# Fitting a minibinder to a Phytoplasma protein

The binder covers a mostly helical surface where aromatic and aliphatic side chains mix with polar and charged ones, next to a short loop. This surface belongs to the target, a Phytoplasma protein annotated as containing a tRNA nucleotidyltransferase/poly(A) polymerase RNA and SrmB-binding domain.

Target sequence: MLRIFYFKSKLNFSVEEKTEKFLKDNIALINKLRSFFIFREFNKILKQPYVNLTFNYLLYTKAIYCLKSLISGILFFIEYKLEIIDPDFFFIIAVYLNNKVFYDFSFPYNQRIKIIKLVALLKQKYPFLSNLNKFEISNLQKKFLKTGLF

Starting binder, 63 residues: RSPRAREAVALLREGVEAGDEGRIAVYAFVVEPLGMLEDDPEMGRLANRSFDLLERIADARNQ

Predicted starting complex, target first:
Amino acid sequence: MLRIFYFKSKLNFSVEEKTEKFLKDNIALINKLRSFFIFREFNKILKQPYVNLTFNYLLYTKAIYCLKSLISGILFFIEYKLEIIDPDFFFIIAVYLNNKVFYDFSFPYNQRIKIIKLVALLKQKYPFLSNLNKFEISNLQKKFLKTGLF
Amino acid sequence: RSPRAREAVALLREGVEAGDEGRIAVYAFVVEPLGMLEDDPEMGRLANRSFDLLERIADARNQ
């Protein structure tokens, strides 16, 4: 049921006002989604070219409130306005901000171990991530993309 | 078929006919779960064909 946001992230189509009202009036249909389906569809969204714009749309439509513990991570990337959002970096930040992400969603074993290790490193180096500005967060992601570390 | 389901199906078909990606995406999103709730597999098939159309549009843009 998150497929609309998958296609939004893939195509970045426009939605006229009447159609957008219809979406908002029916957004509660997402609340019936199990964590497995949320996780599967969200991973597909993270791989698309318009992920950053889709995060804004999730907030605008209030669909974000149906995504359980992912809310904190999504809001973080909206606030910092990063154009590039690496899927692994996203989940490291999301778990850093709210470790309930591990209870809500079933990560593959190797991914879970990688996230645990990197979140611990991130907390050690940056115990107050919110003290970093946009350029510092952008540079942190760039370093992660180059080296796999912080 | 309920009035809500009939409205959603009509809006989806109009969006498909117009080639309007936003309408196709939104109305297929609603048609699919309504088809499940009302045990109407034709609605599910329509929604899936509509999502397949969106995938084809996306593939054409990568040319």

All structures and binding effects here are computed rather than measured. Each design alters the parent sequence, meaning the best one so far.

## Design 1

Problem: In binder helix 2, Tyr27 hydrogen-bonds to target Thr19 and touches target Phe22, while Glu32 meets target Met1 and Met36 grazes it. What do Y27S, E32V and M36L do?

Solution: They are predicted to impair binding severely and are discarded. No reliable bound arrangement emerges, so contacts cannot explain the loss.

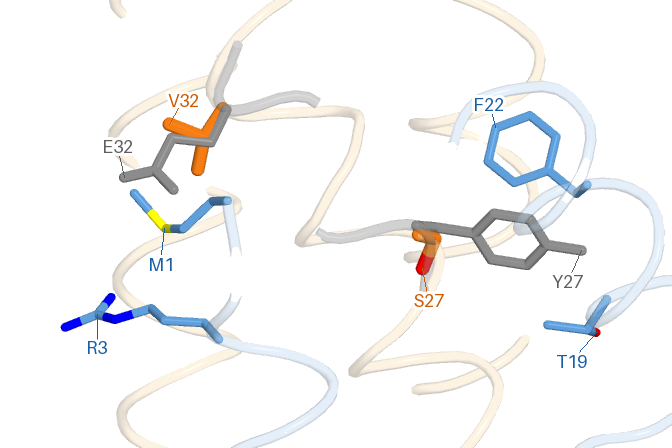
Y27S and E32V near target Met1, Arg3, Thr19 and Phe22, with old side chains gray, new ones orange and target residues blue. In every panel, a dashed line is a polar contact in that particular model; the discussion ignores those that don't recur across predictions.

## Design 2

Problem: Binder Pro33, in helix 2, rests against target Met1 and Leu29. How does P33V fare?

Solution: It is predicted to improve binding and enters the parent sequence. Valine keeps the target Leu29 contact, and binder Leu37 reaches target Lys32. Replacing proline, which lacks a backbone hydrogen-bond donor, probably steadies the helix.

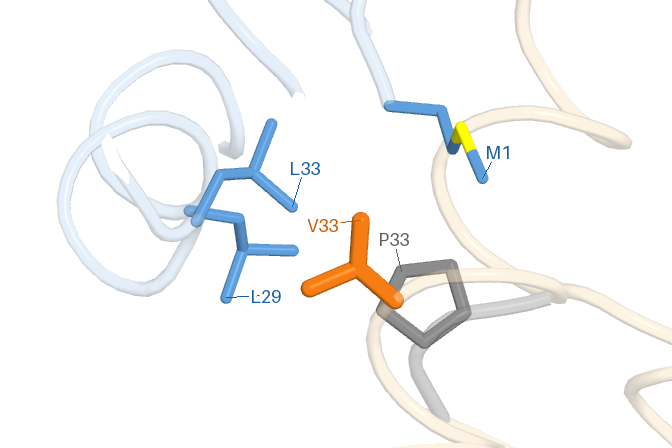
P33V beside target Met1, Leu29 and Leu33.

## Design 3

Problem: One turn along, binder Leu37 touches target Lys32. What follows from L37F?

Solution: The swap is expected to hurt, so leucine stays. The ring adds target Leu29, but binder Leu34 loses that residue and binder Val26 loses target Ile4. In this arrangement, the bulk may displace existing packing.

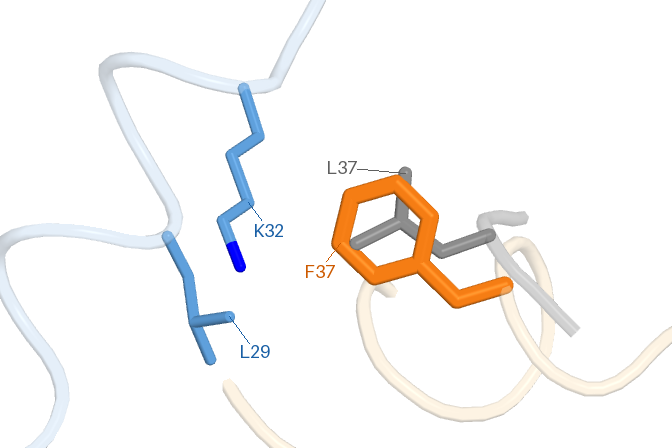
L37F with target Leu29 and Lys32.

## Design 4

Problem: Binder Gly22, in helix 2, skims the target's Phe13 loop, and binder Ala58, in helix 3, meets target Lys10 and Leu11. What about G22A with A58I?

Solution: The pair is expected to hurt greatly and is dropped. Alanine contacts target Phe13 and Val15, and isoleucine moves to target Phe7. Binder Glu21 and Ala25 both lose target Phe13, suggesting crowding in this pose.

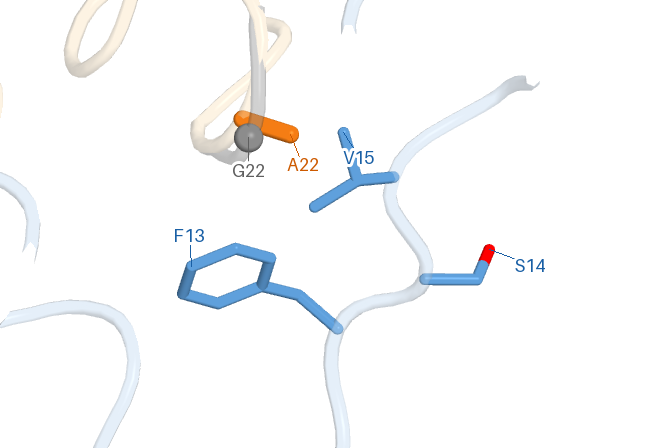
G22A beside target Phe13, Ser14 and Val15.

## Design 5

Problem: Glu55, in binder helix 3, lies against target Phe7 and forms a salt bridge with target Lys10. What does E55Y do?

Solution: It is predicted to impair binding, and glutamate remains. Tyrosine contacts target Tyr6 and Phe7, which apparently cannot repay the lost charge pair.

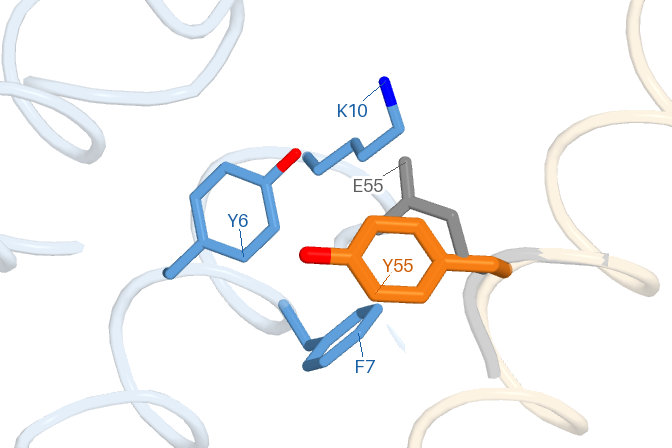
E55Y with target Tyr6, Phe7 and Lys10.

## Design 6

Problem: Binder loop residue Asp20 sits near the like-charged target Glu16, and binder Leu37 touches target Lys32. How do D20N and L37A fare?

Solution: Predicted binding is essentially unchanged, and neither is kept. Asparagine removes the like-charge pairing, while alanine makes no lasting contact. The effects may cancel, or both may be small.

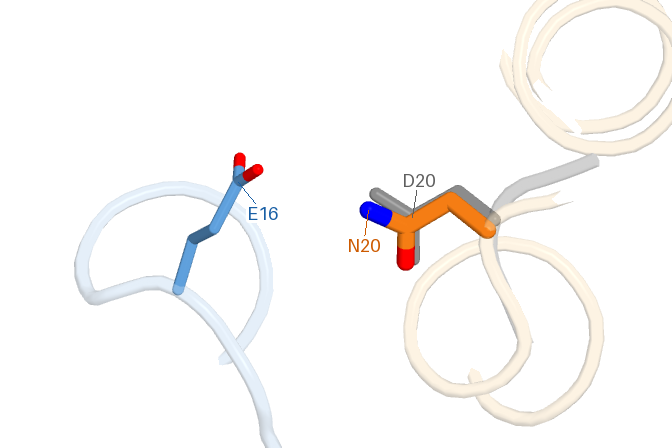
D20N near target Glu16.

## Design 7

Problem: Phe29, midway along binder helix 2, nestles against target Ile4, Leu23 and Ile30. What happens with F29L?

Solution: This swap alone is predicted to impair binding sharply, so phenylalanine stays. Leucine touches target Met1, Ile4 and Ile30 but misses target Leu23. It probably underfills this hydrophobic patch.

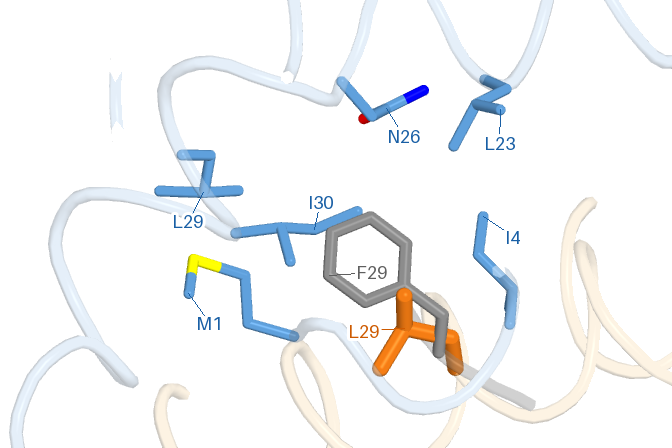
F29L among target Met1, Ile4, Leu23 and Ile30.

## Design 8

Problem: In helix 2, binder Val26 contacts target Ile4, Thr19 and Leu23, and binder Val30 contacts target Phe22 and Asn26. What comes of V26Q with V30I?

Solution: They are expected to help, and both join the parent sequence. The binder shifts, giving up helix 1 contacts. Glutamine lies along the target loop, hydrogen-bonding to target Thr19 and the backbone of target Ser14 and Glu16, while isoleucine covers target Thr19 and Phe22. An amide can both donate and accept hydrogen bonds, which plausibly anchors the new pose.

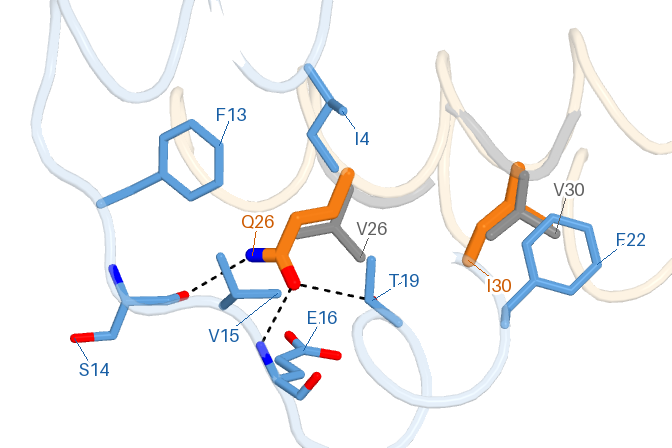
V26Q and V30I near target Phe13, Ser14, Glu16, Thr19 and Phe22, with the old binder laid onto the new pose.

## Design 9

Problem: Binder Tyr27 now hydrogen-bonds to target Glu16, and binder Leu37 brushes target Asn26 and Leu29. What do Y27E and L37F do?

Solution: Binding is expected to stay about level, and the parent sequence stands. Glutamate pairs with target Lys18, and phenylalanine settles on target Asn26 and Leu29. These contacts may be too peripheral to add much.

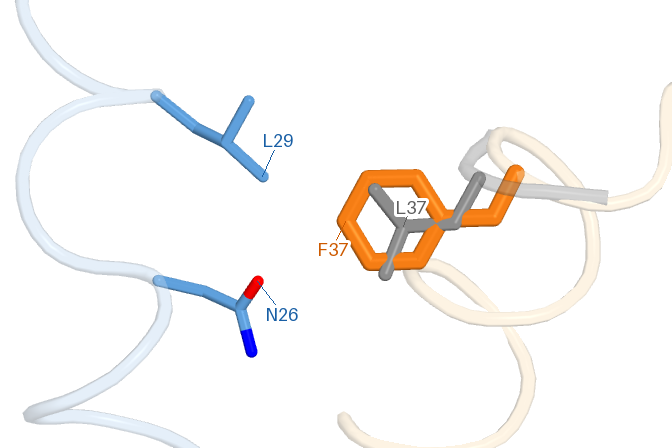
L37F with target Asn26 and Leu29.

## Design 10

Problem: Binder Phe29 contacts target Met1, Ile4, Phe22 and Leu23; binder Val33 meets target Met1, Phe22 and Asn26; and Arg61, in binder helix 3, grazes target Leu11. How do F29W, V33Y and R61I fare?

Solution: They are expected to hurt badly and are dropped. Tryptophan hydrogen-bonds to the target Met1 backbone, tyrosine adds target Leu29, and isoleucine has no stable partner. Two larger rings a turn apart may fit awkwardly, though no swap can be singled out.

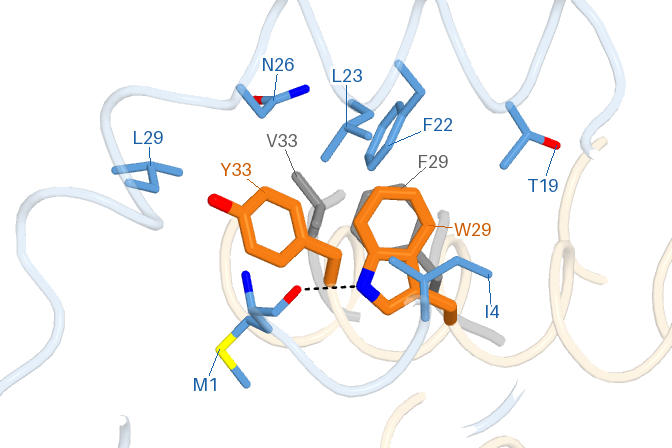
F29W and V33Y among target Met1, Ile4, Phe22, Leu23 and Leu29.

## Design 11

Problem: Binder Tyr27 bonds to target Glu16, binder Ile30 covers target Thr19 and Phe22, and binder Glu32 engages target Arg3 and the target Met1 backbone. What about Y27H, I30T and E32F?

Solution: The set is predicted to impair binding greatly and is rejected. Histidine holds no contact, threonine hydrogen-bonds to target Thr19, and phenylalanine lies on target Met1 and Ile4. The pose moves, and binder Gln26 loses loop contacts. Losing these along with the glutamate's salt bridge and hydrogen bond likely contributes.

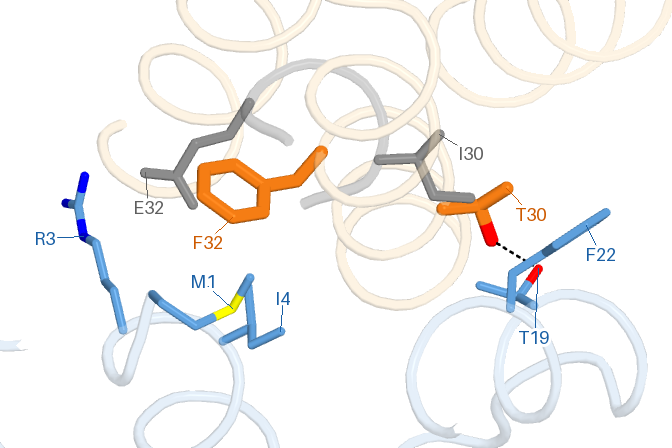
E32F and I30T with target Met1, Arg3, Ile4, Thr19 and Phe22.

## Design 12

Problem: Binder Gln26 bonds to the target loop, and Asn48, in binder helix 3, hydrogen-bonds to target Arg3. What follows from Q26V and N48D?

Solution: They are expected to hurt substantially, and neither is retained. Aspartate forms a salt bridge with target Arg3, but the binder slides back toward its earlier pose. Valine's inability to replace glutamine's hydrogen bonds is a likely cause, although the swaps are not separated.

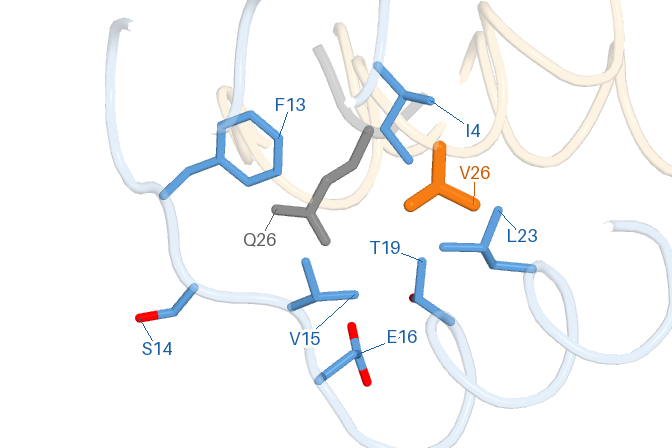
Q26V among target Ile4, Ser14, Glu16, Thr19 and Leu23.

## Design 13

Problem: Binder Tyr27 hydrogen-bonds to target Glu16. What does Y27N do alone?

Solution: Predicted binding hardly moves, and tyrosine stays. Asparagine makes no persistent contact, suggesting that this hydrogen bond is dispensable.

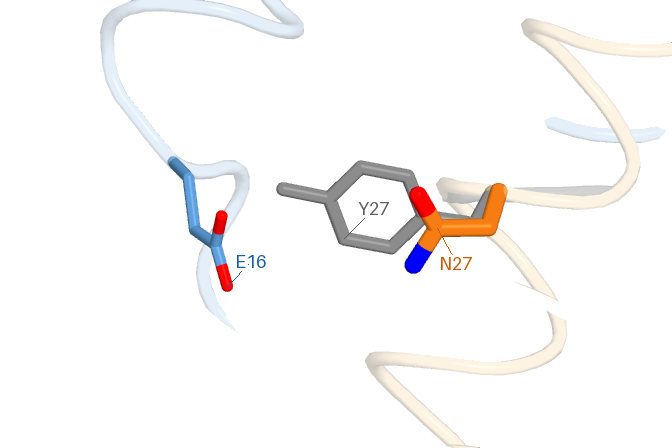
Y27N near target Glu16.

## Design 14

Problem: Binder Glu32 bonds to target Met1 and Arg3, Leu34 in binder helix 2 touches target Phe22, and binder Ala58 meets target Lys10. How do E32D, L34Q and A58L fare?

Solution: They are predicted to impair binding and are set aside. The shorter aspartate keeps the backbone bond but loses target Arg3, and glutamine only skims target Phe22. These losses may outweigh leucine's wider contact with target Phe7, Lys10 and Leu11.

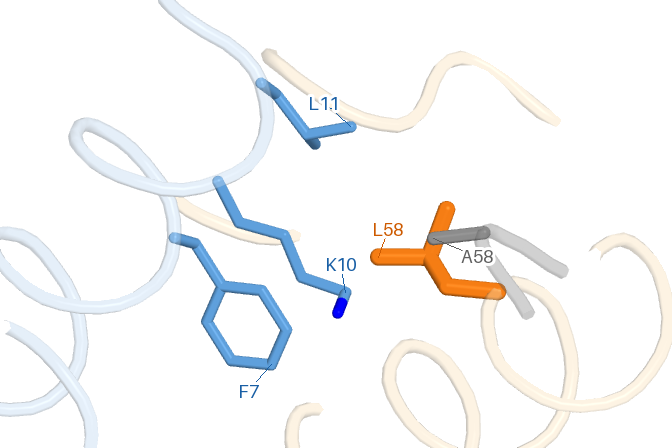
A58L with target Phe7, Lys10 and Leu11.

## Design 15

Problem: Binder Gly22 grazes target Phe13, while binder Leu34 and Ala58 touch target Phe22 and Lys10, respectively. What comes of G22A, L34F and A58I?

Solution: Together they are predicted to improve binding and enter the parent sequence. Alanine rests on target Phe13, phenylalanine on target Phe22, and isoleucine across target Phe7, Lys10 and Leu11. Fuller hydrophobic packing is the likely benefit. G22A and A58I are expected to hurt in design 4, so the shifted pose or the accompanying L34F may make the difference.

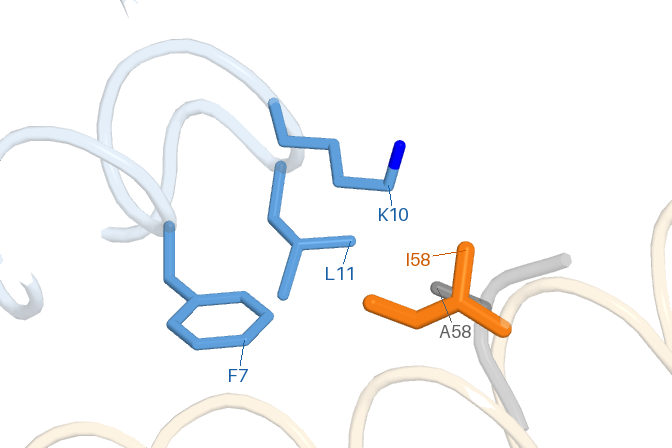
A58I with target Phe7, Lys10 and Leu11.

## Design 16

Problem: Binder Phe34 lies against target Phe22, and binder Asn48 hydrogen-bonds to target Arg3. What do F34P and N48Y do?

Solution: The pair is expected to hurt and is not kept. Proline loses the contact and may distort helix 2. Tyrosine leans on target Arg3 without the hydrogen bond, and binder Glu32 loses its salt bridge there. Either swap could be responsible.

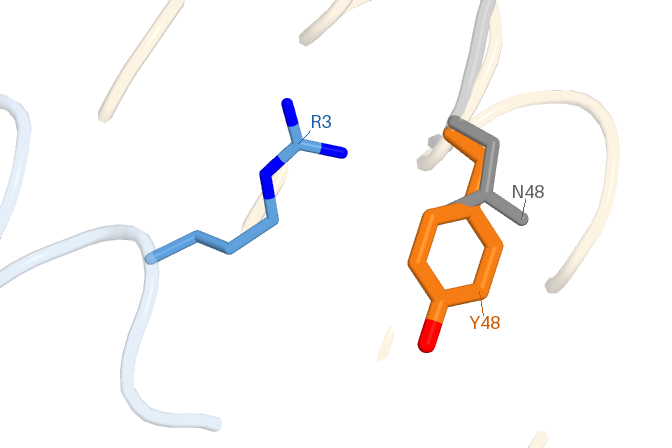
N48Y beside target Arg3.

## What does this target want from a binder?

Design 15 is the best overall. Its swaps, G22A, V26Q, V30I, P33V, L34F and A58I, are together predicted to improve binding greatly over the start, with a confidently modelled interface.

Final sequence: RSPRAREAVALLREGVEAGDEARIAQYAFIVEVFGMLEDDPEMGRLANRSFDLLERIIDARNQ

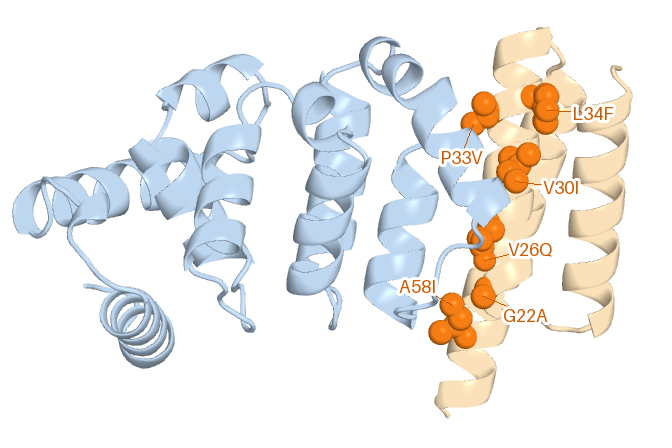
The final complex, with the target pale blue, the binder pale orange and side chains that differ from the start as orange spheres.

The predictions favor a hydrophobic face on binder helix 2. Phe29 fills the patch around target Ile4 and Leu23, while binder Ile30, Val33 and Phe34 gather around target Phe22. In this pose, binder Ala22 and Ile58 extend the packing to target Phe13, Phe7 and Leu11, though their benefit appears only alongside L34F.

Around that core, they favor polar side chains with enough reach: binder Gln26 for the target loop backbone and Thr19, binder Glu32 and Asn48 for target Arg3, and binder Glu55 for target Lys10. Binder position 27 appears tolerant in the shifted pose.

They disfavor proline in this stretch of helix 2, leucine at binder position 29, and trading salt bridges for aromatic bulk. Extra contacts alone do not ensure better predicted binding, and a swap's value can depend on the pose and its neighbours.